# Editing a nanobody against an ascorbate-specific EIIA protein

The starting nanobody covered a methionine-rich helix and its neighboring loops, one of them acidic, on the ascorbate-specific PTS system EIIA component from Psittacicella. All structures and binding outcomes here were computed predictions, not measured results.

Target sequence: MSVNLKDSLLQNNSIRLKQKVATWQEAVKLGTDILEANGTITPDYYQAILKCEAEHGPYFHLCPGLAMPHARPEDGVKVNSFALVTLEEPVALSDGSLVDVFITLAGADNNSHMNALMQIMSTIEDEESDDGVDLERLRSCSSVEDVIKVIDTYVVTTEE

Starting nanobody: EVQLVESGGGLVQPGGSLRLSCAASGRTDRVIVMAWFRQAPGQEREFVAGILVRSESTLYADSVRGRFTNSRDNSKNTLYLQMNSLRAEDTAVYYCAAFVVRRKKYNQPYVQVGYWGQGTLVTVSS

This is the structural model for those sequences.
Amino acid sequence: MSVNLKDSLLQNNSIRLKQKVATWQEAVKLGTDILEANGTITPDYYQAILKCEAEHGPYFHLCPGLAMPHARPEDGVKVNSFALVTLEEPVALSDGSLVDVFITLAGADNNSHMNALMQIMSTIEDEESDDGVDLERLRSCSSVEDVIKVIDTYVVTTEE
Amino acid sequence: EVQLVESGGGLVQPGGSLRLSCAASGRTDRVIVMAWFRQAPGQEREFVAGILVRSESTLYADSVRGRFTNSRDNSKNTLYLQMNSLRAEDTAVYYCAAFVVRRKKYNQPYVQVGYWGQGTLVTVSS
């Protein structure tokens, strides 16, 4: 069963915009702290993300500026959920890549990664851009309402 | 639209390796994600590995992480899946998929569209 990006962000009140942190670990923790407090993940989930990054490098780097932190369903996922964190200033991943938009995915099954990836990419896909994406759509948001407007404009529910 | 042709499937013993290929042609300039899925007899199709075309970042299903490597040849629009340490439970038809987000009409929301190949059979058996 897939999870809807907008519904999860609203239900979990899991949007934090223009935050200030020094490290990518702190940025990830902002998102996982929200989901832990809501009971959609256990504390093991944040630790699993750190462990997976230590073992495989910055595996959650999706494109310039954007990361999708995630771990395995058995690493403490209780309910499929998302959190969105944007930063005032980007932080460096372990390979030096700069990221200022973090969308945490807690997925309960093997297909969660693809479902999340399509919804996330739909919010930023821009056929007019040289890179095919426009991450400014999310960076420029200063309110929850701004985020919802972006999602409503660009994320189309697939035929299910 | 986008056409996908898989190749490289076959019979292999447990612990062996195979490399699958997926050649993409047609209007590939709008493809944002390419992925491998698999379907074993009597089971639902499941995600195996995906790659963002522009960043080449890869995502893996838990069951294959560390054993399979997804990669792409930028110049040929070809997606590869290197499968190592194969197990009996990896037996399935492997499908290549390409996903685009496109607008049907000016000023309407974008629609996600998936294109699929015909599949290539991988059998892992002693």

Residues are numbered sequentially along each chain, not by an antibody scheme. Each step edited the current lead, the best design up to that point, and was compared with it.

Step 1. Two CDR3 edits were made, Tyr110 to Arg and Val113 to Ser. Tyr110 had rested against target Tyr154, while Val113 had no steady partner. The variant scored above the start and became the current lead. Arg110 formed a salt bridge with target Glu125 and hydrogen bonds to the backbone of Ser122 and Tyr154, although it lay near the like-charged Arg137. Ser113 hydrogen-bonded to target Glu159. These polar contacts probably helped, but neither edit was tested alone.

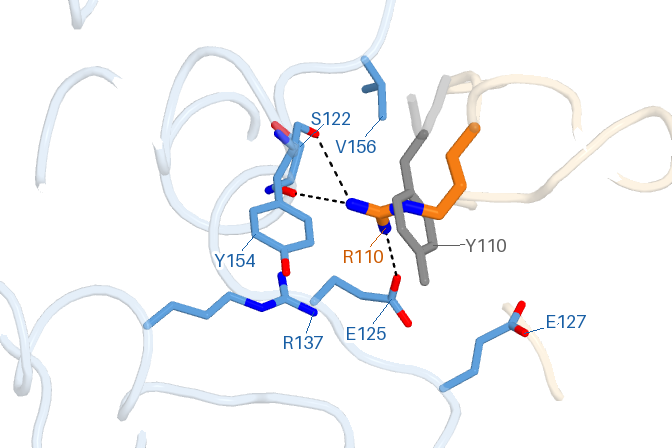
Tyr110 to Arg near target Ser122, Glu125 and Tyr154, with the old side chain gray, the new one orange and target residues blue. Here and below, any dashes link polar atoms that lie close in one sampled model; some don't hold up in repeat predictions, and the text doesn't count them.

Step 2. In CDR3, the edit Val101 to Leu enlarged a residue that touched target Val156. The score was about level, and the lead kept valine. Leucine also reached target Met118 and Ser122, but the added contact brought no predicted benefit.

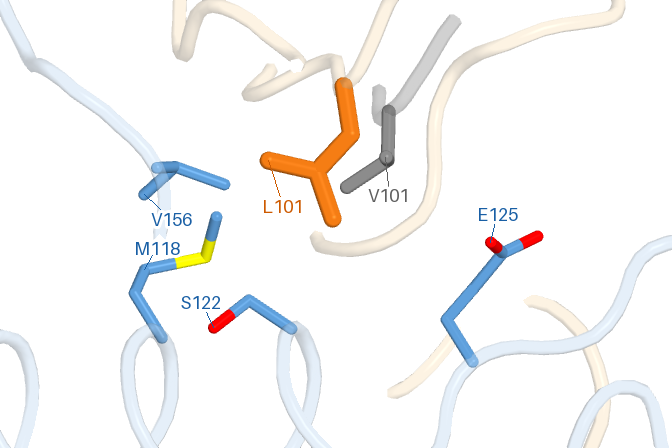
Val101 to Leu beside target Met118, Ser122 and Val156.

Step 3. Val33 to Arg in CDR1 was paired with Thr58 to Ile in CDR2. Val33 had sat against target Met114, Leu117 and Met118, whereas Thr58 only grazed target Tyr59. The calculation strongly disfavored the pair, and no reliable binding arrangement emerged. Forcing a long, charged side chain against the hydrophobic helix was a plausible cause, though Ile58 may have contributed.

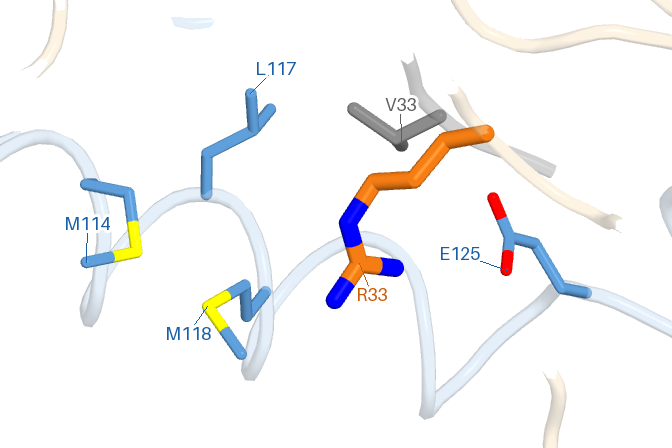
Val33 to Arg with target Met114, Leu117 and Met118.

Step 4. The edits were Ile32 to Lys in CDR1 and Leu52 to Ile in CDR2. Ile32 had touched target Met118 and Glu125, and Leu52 had touched target Leu62, Leu117 and Met121. This design was inferior by the score. Lys32 formed salt bridges with target Glu125 and Glu127 but left Met118, and Ile52 lost target Leu62. The charge pairs apparently did not repay the lost hydrophobic packing.

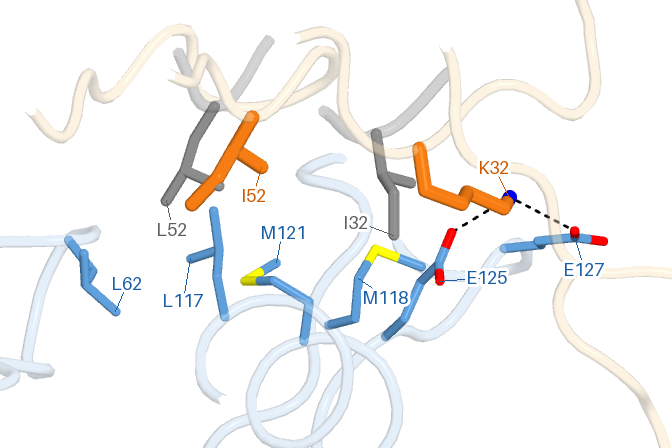
Leu52 to Ile and Ile32 to Lys among target Leu62, Met118, Glu125 and Glu127.

Step 5. CDR2 received Ser57 to Ile and Leu59 to Phe. Ser57 had hydrogen-bonded to the backbone of target His61 and Leu62, and Leu59 had leaned on target Leu62 and Leu117. The variant scored far below the current lead. It could not be placed on the target with confidence, perhaps because one or both larger side chains crowded the interface.

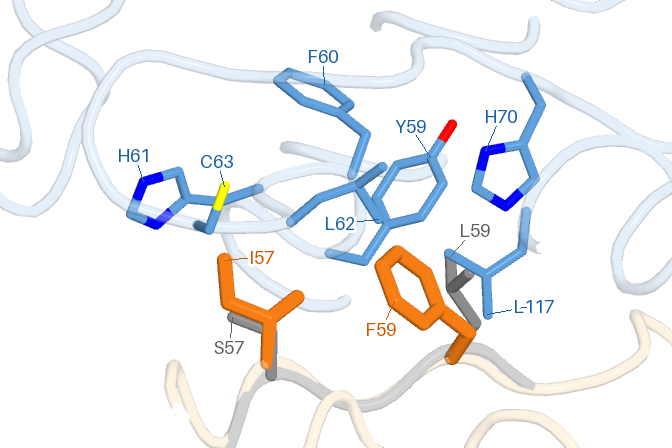
Leu59 to Phe and Ser57 to Ile, overlaid on the earlier pose, near target His61, Leu62 and Leu117.

Step 6. Ser57 to Thr, made alone, added a methyl group to the serine that bonded to target His61 and Leu62. It was heavily disfavored by the calculation. Thr57 kept only the hydrogen bond to Leu62, and binder Ser55 and Leu59 lost packing against the same target loop. The site seemed too tight for a branched side chain, which would also fit the isoleucine result.

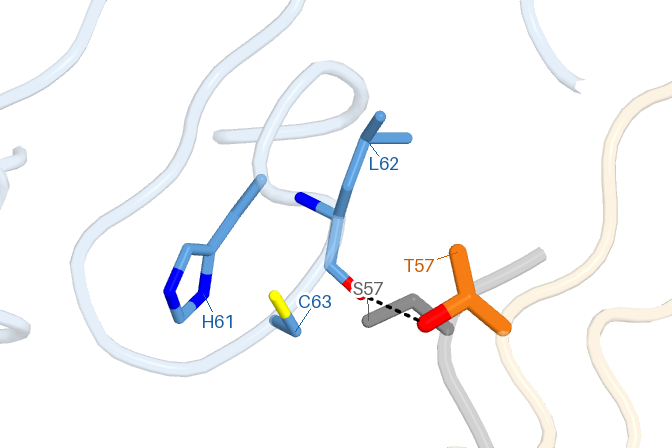
Ser57 to Thr against target His61, Leu62 and Cys63.

Step 7. Ser55 to Arg in CDR2 came with Ser113 to Asn in CDR3. The serines had hydrogen-bonded to the target's Leu62 backbone and to its Glu159, respectively. By the score, the result was far inferior. Arg55 lay against target Cys63 and Pro64, both hydrogen bonds vanished, and the nanobody shifted. The longer side chains probably could not reproduce the serines' close fit.

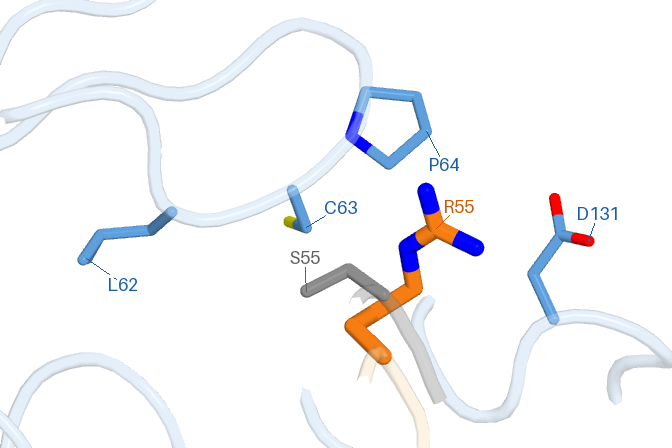
Ser55 to Arg near target Leu62, Cys63 and Pro64.

Step 8. This step combined Leu52 to Trp with Gln112 to Phe in CDR3. Leu52 had contacted target Leu62, Leu117 and Met121; Gln112 had touched target Met118 and paired backbone to backbone with Thr157 and Glu159. The calculation had no clear preference, so the lead stood. Trp52 kept target Met121 and reached Met118, Ser122 and Glu125. Phe112 packed more broadly but lost the bond to target Glu159. Gains and losses may have cancelled.

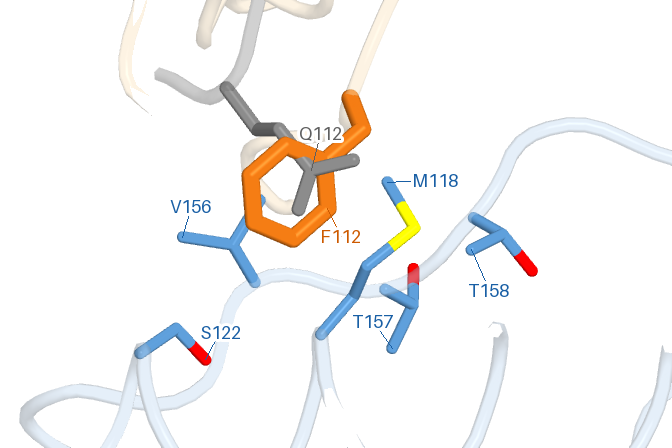
Gln112 to Phe with target Met118, Val156 and Thr157.

Step 9. Gln112 to Lys put a charge on the residue beside target Met118, Thr157 and Glu159. It scored below the current lead. Lys112 lost the packing and backbone bonds and merely brushed target Glu160, while binder Arg110 lost its salt bridge. A charge was probably ill suited to lying against methionine.

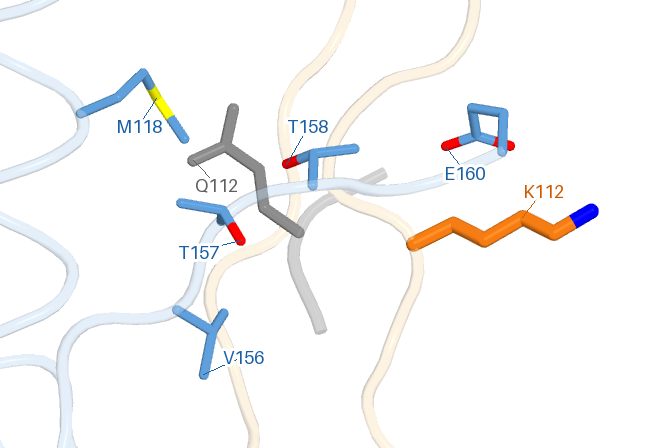
Gln112 to Lys near target Met118, Thr157 and Glu160.

Step 10. Pro109 to Gly changed a CDR3 residue with no lasting target contact. The calculation favored it, and it entered the current lead. Glycine made no steady contact either, and binder Lys104 lost its salt bridge to target Glu159, so the contacts did not explain the gain. A freer backbone next to binder Arg110 was one possibility.

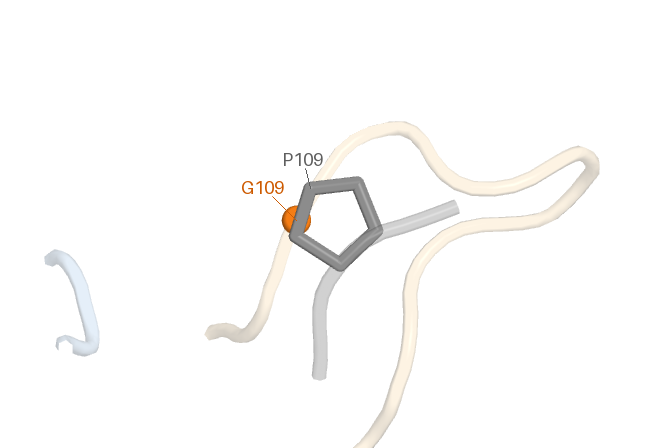
Pro109 to Gly, with no target residue close enough to draw.

Step 11. Gln112 to Met and Ser113 to Arg were made together. Gln112 had lain against target Met118, Thr157 and Glu159, and Ser113 had hydrogen-bonded to that glutamate. The pair was inferior by the score. Met112 preserved the backbone pairing, but Arg113 hardly reached target Glu159, and binder Arg102 lost its salt bridge there. A looser hold on Glu159 in the model may have been the cost.

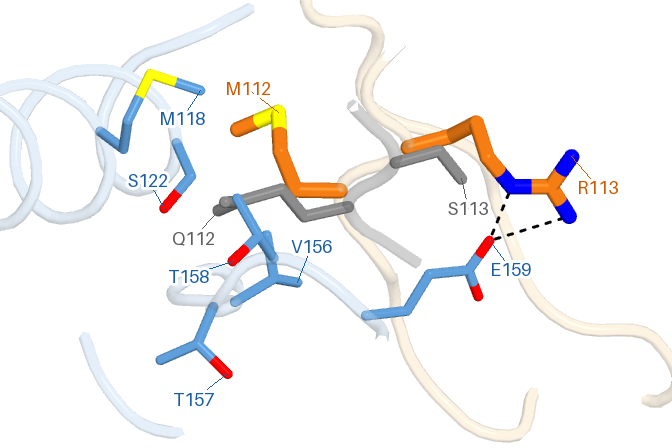
Gln112 to Met and Ser113 to Arg beside target Met118, Thr157 and Glu159.

Step 12. Ser57 to Gly was joined by Gln108 to Asn in CDR3. Ser57 had bonded to the backbone of target His61 and Leu62; Gln108 had no stable partner. The design scored above the current lead and replaced it. Gly57 only skimmed the target loop, Asn108 made no steady contact, and binder Arg65 gained a hydrogen bond to target His70. Relief of crowding would fit the other position 57 variants, though glycine's share was not isolated.

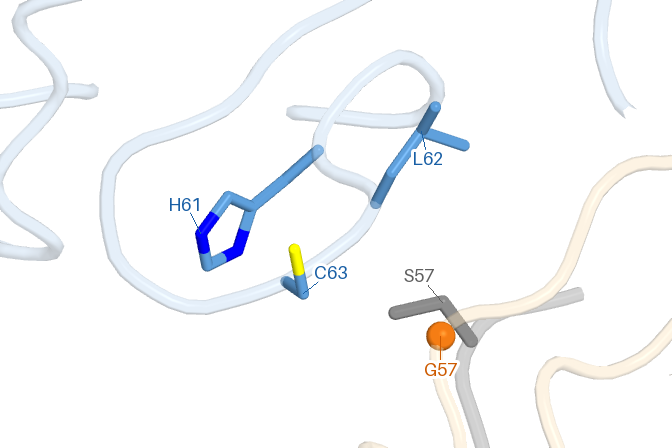
Ser57 to Gly next to target His61, Leu62 and Cys63.

Step 13. CDR1 received Arg30 to Asp and Ile32 to Lys. Arg30 had formed a salt bridge with target Glu127, and Ile32 had touched target Met118 and Glu125. These edits were strongly disfavored by the calculation. Asp30 set a negative charge beside target Glu127, while Lys32 again traded Met118 for salt bridges. Repulsion and lost packing were both likely contributors.

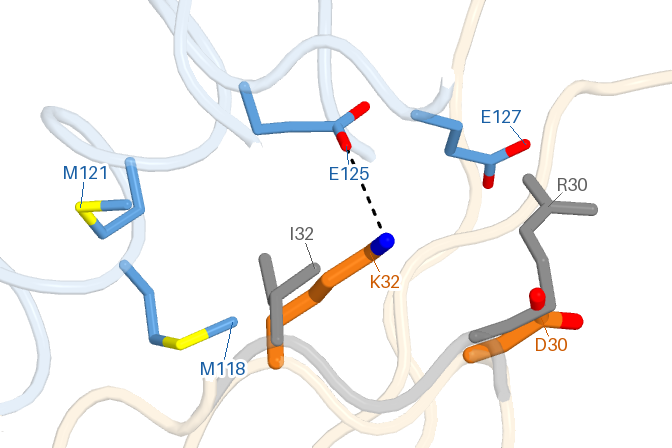
Ile32 to Lys and Arg30 to Asp with target Met118, Glu125 and Glu127.

Step 14. Val33 to Met accompanied Arg54 to His in CDR2. Val33 had touched target Met114, Leu117 and Met118, and Arg54 had hydrogen-bonded to the backbone of target Ser129 and Asp130. The variant scored far below the current lead. Met33 kept valine's partners, but His54 touched only target Gly132. Histidine probably lacked arginine's reach, and methionine may also have crowded the helix.

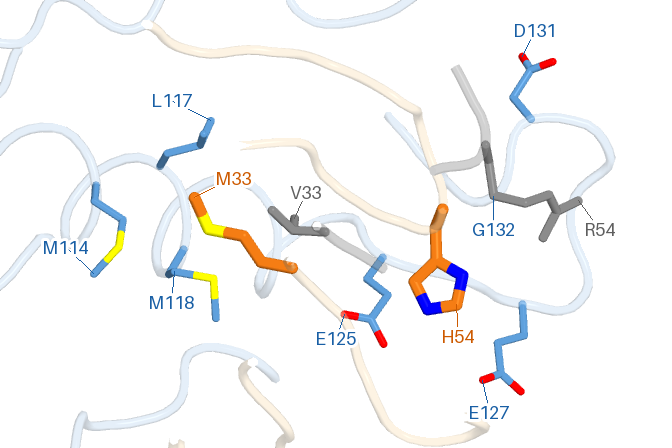
Arg54 to His and Val33 to Met among target Met114, Leu117, Met118 and Gly132.

Step 15. Arg54 to Lys was combined with Val111 to Leu in CDR3. Arg54 had held the target backbone at Ser129 and Asp130, and Val111 had rested on target Glu159. The calculation disfavored the combination. Lys54 bonded instead to the backbone of target Glu127 and Ser129, Leu111 moved to target Met118, and the nanobody shifted. Either edit could have caused this movement, which seemed to cost polar contacts in CDR3.

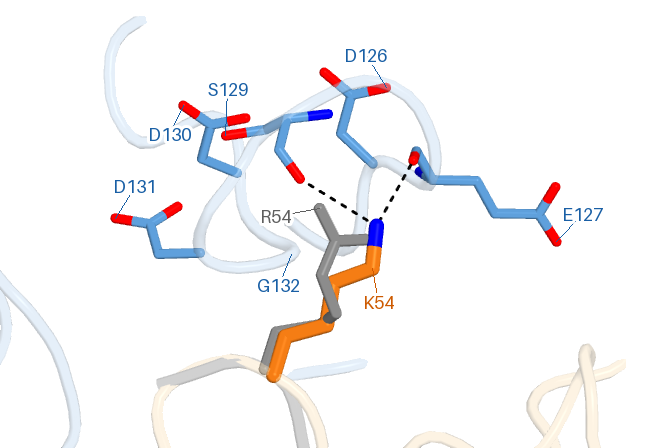
Arg54 to Lys near target Glu127, Ser129 and Asp130.

Step 16. Leu52 to Asp replaced the side chain nestled among target Leu62, Leu117 and Met121. It was far inferior by the score, and no dependable complex was predicted. Burying a carboxylate among nonpolar residues was the likely penalty.

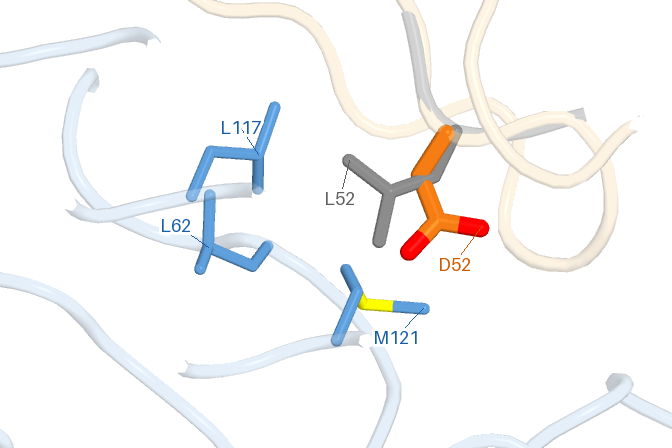
Leu52 to Asp, overlaid on the earlier pose, with target Leu62, Leu117 and Met121.

The best design was the lead from step 12, carrying Ser57 to Gly, Gln108 to Asn, Pro109 to Gly, Tyr110 to Arg and Val113 to Ser. It scored far above the start, and its interface was predicted with confidence.

Final nanobody: EVQLVESGGGLVQPGGSLRLSCAASGRTDRVIVMAWFRQAPGQEREFVAGILVRSEGTLYADSVRGRFTNSRDNSKNTLYLQMNSLRAEDTAVYYCAAFVVRRKKYNNGRVQSGYWGQGTLVTVSS

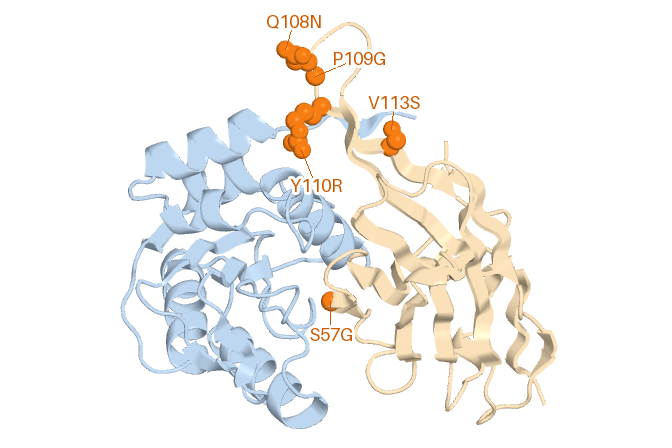
The final complex, with the target pale blue, the binder pale orange and side chains that differ from the start as orange spheres.

The predictions favored a binder with a hydrophobic center and a polar rim. Binder Ile32, Val33, Phe47, Leu52, Leu59 and Phe99 covered the target's Met114, Leu117, Met118 and Met121. Around them, the favored design used Arg30 and Arg110 against target Glu127 and Glu125, and Arg54 along the backbone of that acidic loop. Small residues, Ser55 and Gly57, suited the target's Leu62 loop, while uncharged Gln112 and Ser113 engaged target Thr157 and Glu159. Glycine was preferred to proline at binder position 109.

Single edits argued against aspartate at binder position 52, branching at 57 and lysine at 112. Paired edits suggested, less certainly, avoiding charge at 32 or 33, longer side chains at 55 or 113, and the loss of Arg30 or Arg54. Extra contacts alone were not enough to improve predicted binding.